# Side-chain replacements in a minibinder against a bacterial UspA domain

The target was a bacterial UspA domain-containing protein, of the universal stress protein family, and the sequence used may represent a single domain.

Target sequence: MIKKILVAVDGSDIALKAVKYAVDMAKQTSAALILLNVIDDSAVIAQFIPAEISRVQIPQPIGQYMRGTAEKIIERAVTLCGKHKVKARGVIRNGRPVDEILGEARKSKADMIVIGSRGKGSIESAVLGSVTYGVIHKNTKYPVLVIR

The site was a largely hydrophobic surface, made of the target's helical residues Val44, Ile45, Gln47, Phe48, Pro61, Ile62, Gln64 and Tyr65 and its loop residues Ile49, Val56, Gln57, Ile58 and Pro59. All structures and binding effects described here were computed, and none was measured experimentally.

Starting minibinder, 65 residues: MSDQEAIRRAVAFFRLVAESPPGPSPEAQDQSMQFFLALMRLRTGDPALVEQLRREIEAVRRELA

Folding the sequences together gives this model.
């Protein structure tokens, strides 16, 4: 029986579509949604230099901006769930997206994971984004629904 | 990505952070600027590009002052 569905959200159109699918599933199953956004500091740095050669830390003003952005993404998703009378809570984590998604699934005792096929900044020609591929590859426990 | 595109993205990101409520103090804006300058130094061996980025960020700071 599905009671808790973890949905990974990053502000992309595909992530919004994933939330909408999860809402429909939750309405039919009376499941609750856990809406997760992962703040990845290394992704910001990687826009400029290879992440493996950098020891530059994200300063507080940039970290606050990134957290504010994450809060807006989660608030939008929670509001969507509320419009459809689906119970949802937002979670924001800092770290590597694949690890944090699987870690939150375990902590929340999610019954499945819903994730978009691609995320923000993905190459259009890629079949799966790196986060989605990593979740599928590293996952040993949870059904994963990939939204295209 | 070209060095000029990296500069444009850094300036744009600096502006987004600086314009975000509640708006950072001049000290916080300096912290953000030093971060992008450090990234540019790591990216390039050309001090003229680092100085270009400094000038463009300082122009944004004056605009927002």
């Amino acid at each position: 029986m599905i009671k808790k569905i973890l949905v990974a959200v990053d502000g992309s159109d595909i992530a919004l579509k994933a939330v909408k699918y999860a809402v429909d599933m939750a309405k039919q199953t009376s499941a609750a949604l856990i809406l997760l956004n992962v703040i990845d500091d290394s992704a910001v740095i990687a826009q400029f230099i290879p992440a493996e050669i950098s020891r530059v830390q994200i300063p507080q003003p940039i970290g606050q901006y990134m957290r504010g952005t994450a809060e807006k993404i989660i608030e939008r998703a929670v509001t969507l769930c509320g419009k459809h009378k689906v119970k949802a809570r937002g979670v924001i984590r800092n770290g590597r997206p694949v690890d944090e998604i699987l870690g939150e699934a375990r902590k929340s005792k999610a019954d499945m994971i819903v994730i978009g096929s691609r995320g923000k900044g993905s190459i259009e020609s890629a079949v799966l984004g790196s986060v989605t591929y990593g979740v599928i590859h590293k996952n040993t426990k949870y059904p994963v629904l990939v939204i295209r | 990505m070209s060095d000029q595109e990296a500069i444009r993205r850094a300036v744009a990101f600096f502006r987004l952070v600086a314009e975000s409520p509640p708006g950072p103090s001049p000290e916080a804006q300096d912290q953000s600027m030093q971060f992008f300058l450090a990234l540019m130094r790591l990216r390039t061996g050309d001090p003229a590009l680092v100085e270009q980025l400094r000038r463009e960020i300082e122009a944004v700071r004056r605009e927002l002052a």

Helix 1 of the binder lay mainly against the target's Pro61, Ile62 and Tyr65, while helix 2 ran from Pro61 across to Phe48 and Ile49. Each mutant was made from the running best, initially the starting design, and compared with it.

## Helix 2 and the hydrophobic patch

When R43E was made, the binder was predicted to bind the target far worse. Arg43 of the binder had formed a hydrogen bond to the backbone of the target's Phe48, and the mutant had no reliable pose. Glutamate is shorter, oppositely charged and unable to donate to a backbone carbonyl, so it probably could not replace that bond.

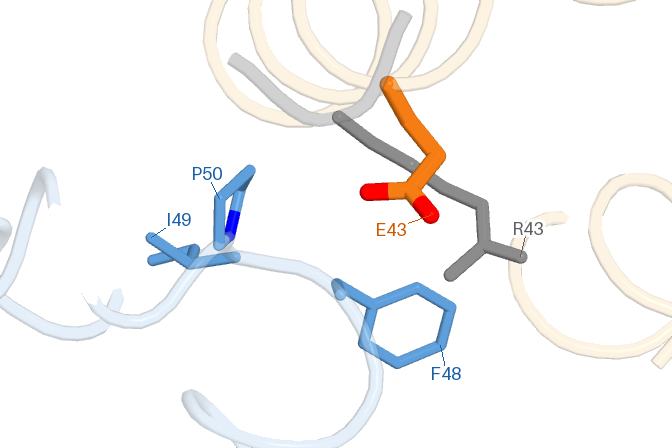
R43E near the target's Phe48, Ile49 and Pro50, with the old side chain in gray, the new one in orange and target residues in blue. In every panel, a dashed line is a polar contact in that particular model; the text counts only contacts that most of the models share.

For the L39H mutant, predicted affinity declined sharply. The binder's Leu39 had rested against the target's Phe48, Ile49 and Val56, whereas the mutant could not be placed with confidence. A flat, polar imidazole was presumably a poor match for three nonpolar neighbors.

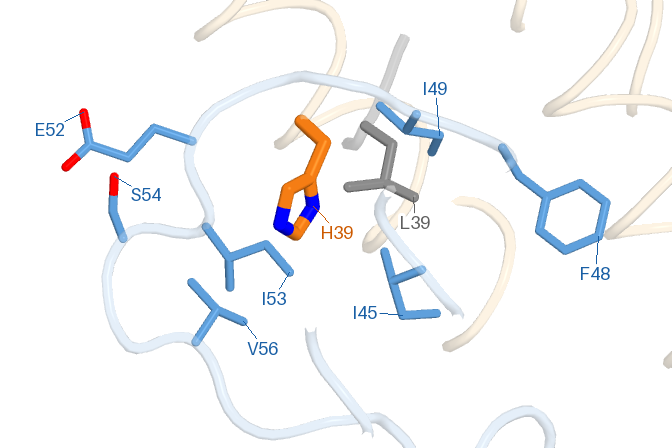
L39H among target residues including Ile45, Phe48, Ile49 and Val56.

Where Q31M was made, modelled affinity fell steeply. Gln31 of the binder had lain against the target's Pro61, and methionine gave no dependable binding arrangement. That single original contact did not explain so large an effect.

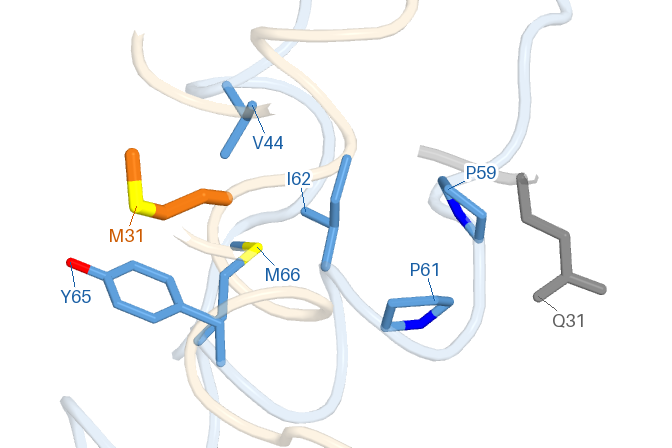
Q31M laid onto the earlier design's pose, near the target's Pro59, Pro61 and Ile62.

With R43L, predicted binding dropped substantially, and the pose was uncertain. Leucine removed the binder's positive charge at this position without adding a negative one, but it also offered no side-chain donor for the backbone of the target's Phe48. A nonpolar group appeared insufficient despite the hydrophobic surroundings.

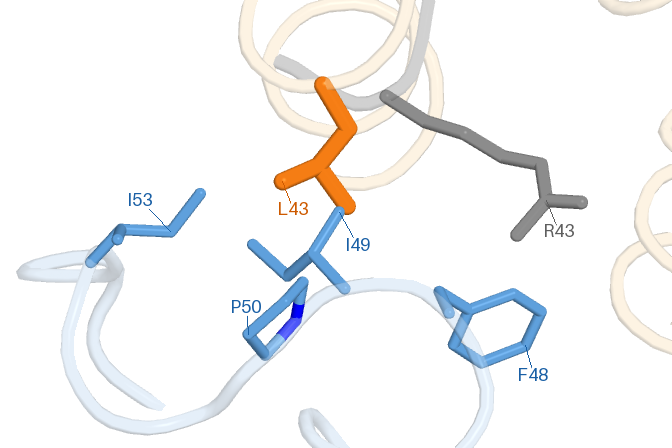
R43L laid onto the earlier design's pose, near the target's Phe48, Ile49 and Pro50.

When Q31L was made, the binder was expected to bind worse. Leucine kept the contact with the target's Pro61, but the binder's Phe35 lost its contact with the target's Gln57. Together with the methionine result, this suggested that position 31 suited a polar amide better than a hydrophobic side chain, perhaps because it was partly exposed.

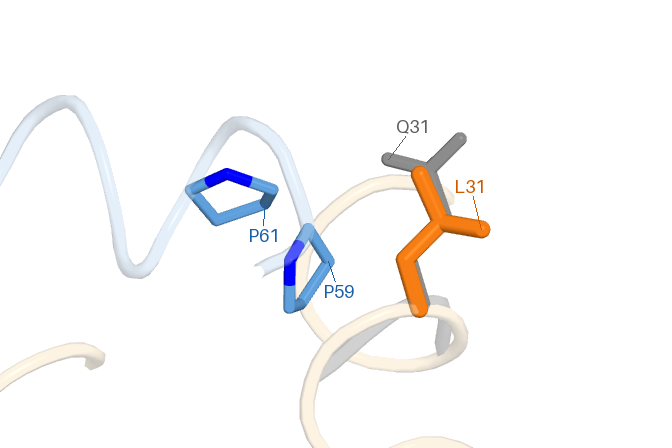
Q31L beside the target's Pro59 and Pro61.

For the R43Y mutant, computed affinity declined greatly. Tyrosine lay against the target's Ile49 and Pro50 instead of bonding to the Phe48 backbone. Elsewhere, the binder's Met1 reached Pro50, its Arg9 formed a hydrogen bond to the Gln47 backbone, and its Phe13 met Phe48. However, the binder's Ala10 and Leu39 left Phe48, and its Phe35 left Gln57. The new contacts apparently did not make up for those lost.

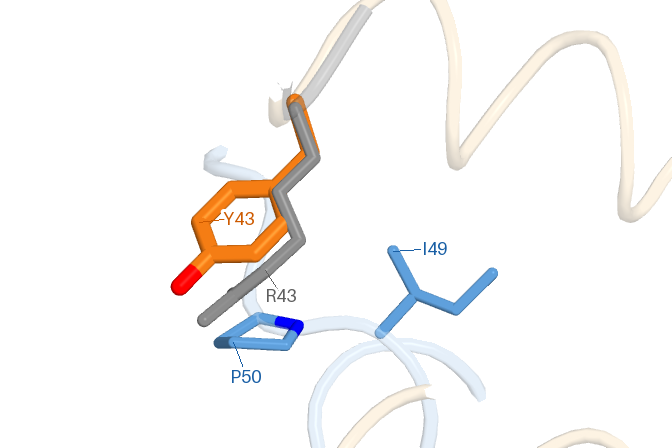
R43Y beside the target's Ile49 and Pro50, with the old binder laid onto the new pose.

Where F36H was made, predicted affinity fell markedly. The binder's Phe36 had bridged the target's Phe48 and Ile62, and no convincing complex emerged with histidine. The smaller, more polar ring probably fitted poorly between these hydrophobic residues.

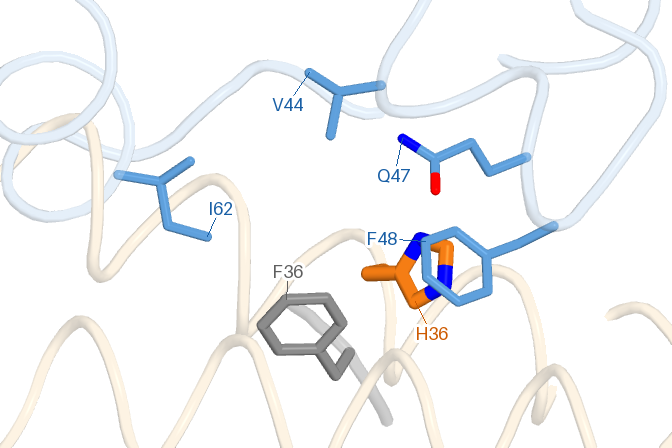
F36H laid onto the earlier design's pose, near the target's Val44, Gln47, Phe48 and Ile62.

With F35Y, modelled binding dropped sharply. Phe35 had the most extensive contacts of any binder residue, nestling among the target's Ile45, Val56, Gln57, Ile58, Pro59 and Ile62. The mutant lacked a trustworthy pose although it differed by only a hydroxyl, suggesting that the pocket had neither room nor a polar partner for that group.

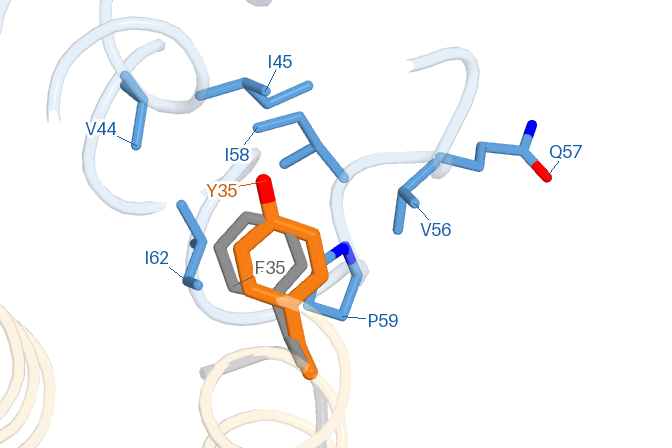
F35Y among target residues including Ile45, Val56, Ile58, Pro59 and Ile62.

## The connecting loop and the face of helix 2

When P22H was made, the binder was predicted to bind better. Pro22, in the loop between the binder's first two helices, had made no consistent contact with the target, whereas histidine lay against the target's Gln64. The imidazole probably extended the interface at a polar edge, although removing proline may also have relaxed the loop. This mutant became the running best.

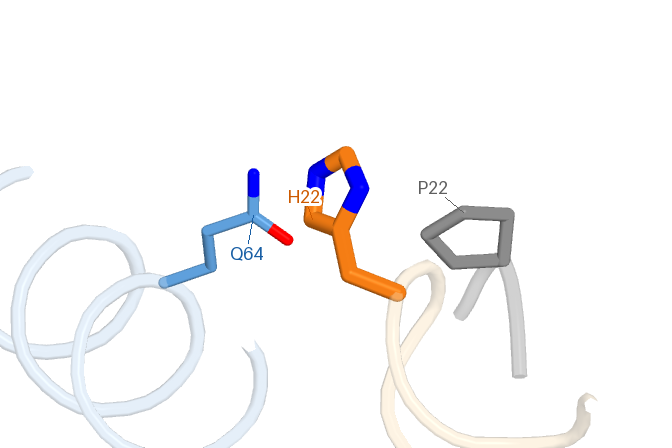
P22H beside the target's Gln64, with the old binder laid onto the new pose.

For R43Y, now combined with His22, predicted affinity declined far below that of the running best. Tyrosine again exchanged the hydrogen bond to the target's Phe48 backbone for contact with Ile49 and Pro50. The binder shifted, its Phe35 losing the target's Gln57 and its Leu42 losing Ile49. All three substitutes tried at position 43 were thus consistent with arginine's long donor side chain helping to position helix 2.

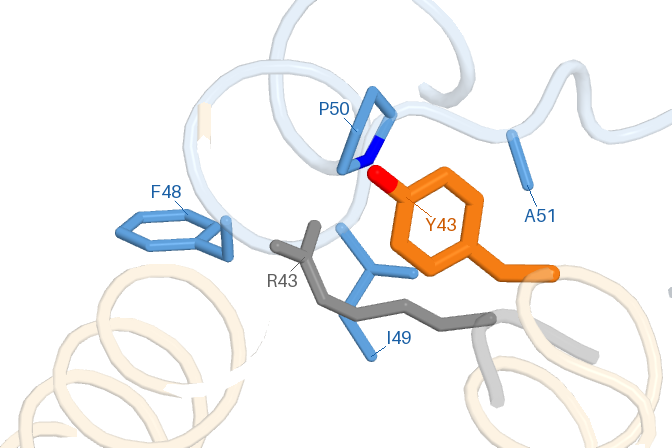
R43Y near the target's Phe48, Ile49, Pro50 and Ala51.

Where F35T was made, computed affinity fell steeply, and the binder had no well-defined placement. Threonine was probably too small and polar to fill the target's pocket between Ile45 and Ile62. Tyrosine had also fared badly here, so the pocket appeared to favor a large side chain with no hydroxyl.

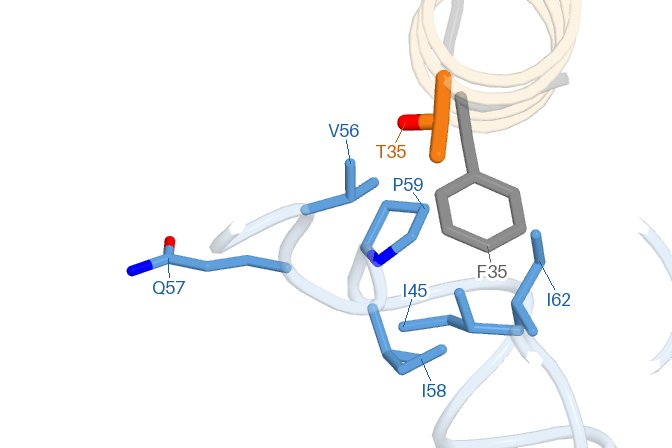
F35T laid onto the earlier design's pose, among target residues including Ile45, Val56, Pro59 and Ile62.

With L42K, predicted binding dropped. Lysine kept the contact that the binder's Leu42 had made with the target's Ile49 and also reached Val56, but the binder's Phe35 lost both Ile45 and Gln57. A long, charged side chain beside this nonpolar loop may have unsettled the neighboring pocket.

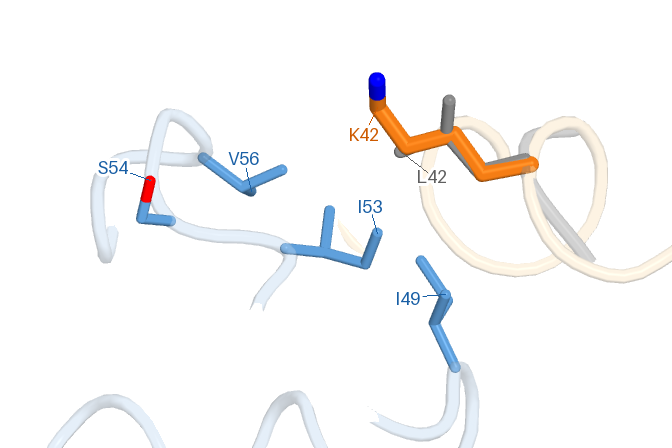
L42K near the target's Ile49, Ile53, Ser54 and Val56.

## Helix 1 and the periphery

When V17M was made, the binder was expected to bind worse. Methionine touched the same target residues as valine, namely Pro61, Ile62 and Tyr65, and the binder's Leu39 gained Ile45. However, the binder's Leu16 lost Tyr65, its His22 lost Gln64 and its Phe35 lost Gln57. The longer side chain plausibly pushed its neighbors away from a surface that valine already fitted.

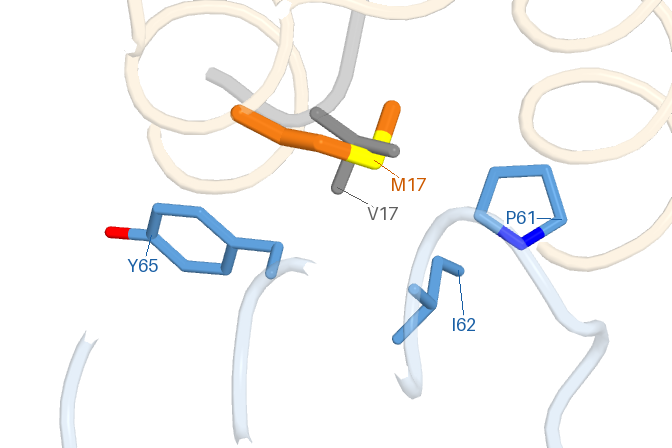
V17M against the target's Pro61, Ile62 and Tyr65.

For the R9S mutant, modelled affinity declined. In the running best, the binder's Arg9 lay against the target's Phe48, whereas serine only grazed Gln47 and Phe48. The binder's Ala6 gained a contact with Phe48, while its Phe35 lost Gln57. Serine was probably too short to cover the aromatic ring as arginine had.

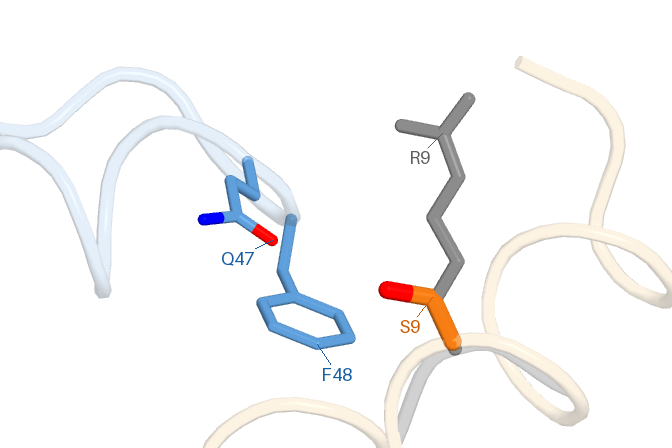
R9S near the target's Gln47 and Phe48.

Where A10M was made, predicted affinity climbed. The binder's Ala10 made only marginal contact with the target's Phe48 in the running best, and methionine settled against the ring, although the binder's Phe36 no longer touched it. A flexible, sulfur-containing side chain suits an aromatic surface and likely filled space that alanine had left open. This mutant, carrying P22H+A10M, became the running best.

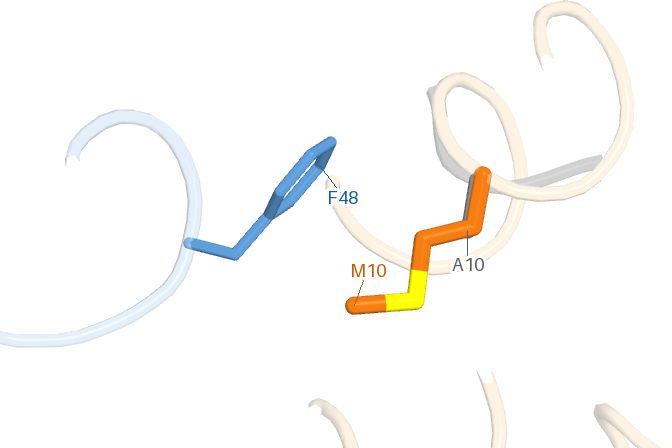
A10M beside the target's Phe48.

With A48K, computed binding held about steady. Position 48 of the binder lay in helix 3, and neither alanine nor lysine made a persistent contact with the target. The added charge was presumably too remote to matter, and the replacement was not carried forward.

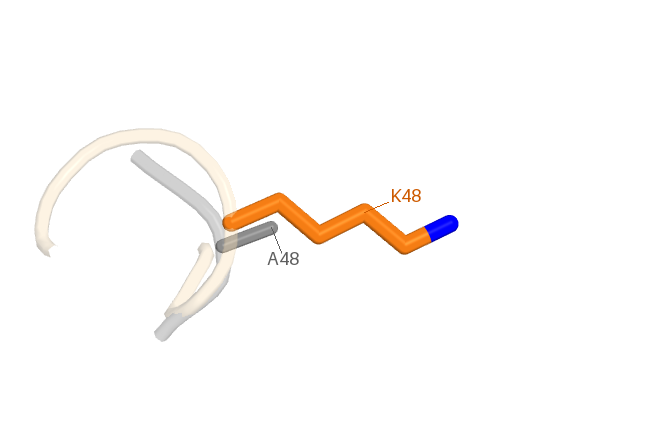
A48K, with no target residue close enough to be drawn.

When M1F was made, the binder was predicted to bind far worse. Like methionine, phenylalanine at the binder's N-terminus contacted the target's Phe48. The binder's Phe13 and Phe36 also gained Phe48 and its Arg43 gained Ile49, but its Phe13 lost Val44 and its Ser32 lost Ile62. The rigid ring may have drawn the interface toward Phe48 at the expense of those contacts, although this did not clearly account for the size of the decline.

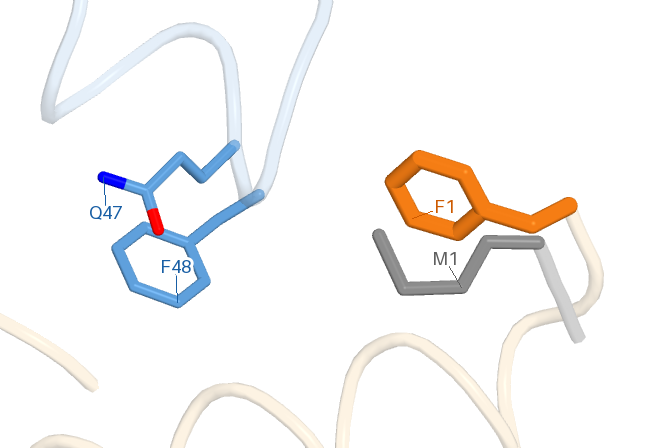
M1F near the target's Gln47 and Phe48.

## The resulting interface

The best design overall was P22H+A10M. It was predicted to bind far better than the starting design, and its interface was modelled with confidence.

Final sequence: MSDQEAIRRMVAFFRLVAESPHGPSPEAQDQSMQFFLALMRLRTGDPALVEQLRREIEAVRRELA

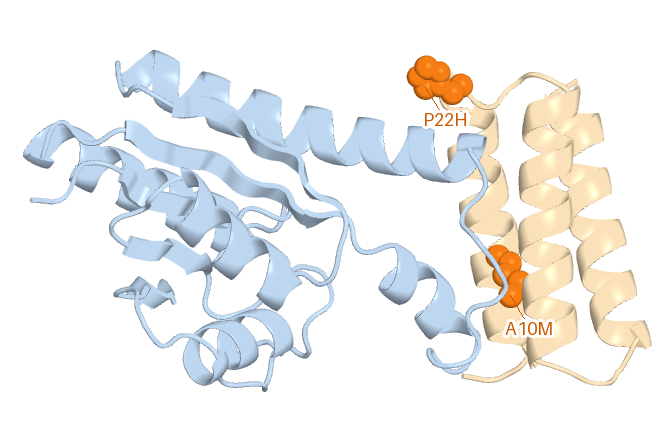
The whole final complex, with the target in pale blue, the binder in pale orange and the side chains that differ from the start as orange spheres.

The predictions favored a closely fitted hydrophobic center on the binder's helix 2. This comprised Phe35 in the target's pocket around Ile45, Val56, Pro59 and Ile62, Phe36 against Ile62, and Leu39 and Leu42 against the Ile49 region. Flanking it, they favored the binder's Arg43 as a hydrogen-bond donor to the target's Phe48 backbone and its polar Gln31 beside Pro61.

On helix 1, a compact Val17 suited the target's Pro61, Ile62 and Tyr65, supported by the binder's Phe13 and Leu16, which were not varied. The target's Phe48 was best covered by long, flexible side chains, supplied by the binder's Met1, Arg9 and Met10. Histidine at binder position 22 extended the interface to the target's Gln64.

The predictions argued against polar or charged groups in the hydrophobic center, hydrophobic replacements at binder position 31, extra bulk at positions 1 and 17, a short side chain at position 9, and loss of Arg43. The favorable replacements came where the binder had made little or no contact, and left the Phe35 pocket and the Arg43 hydrogen bond intact.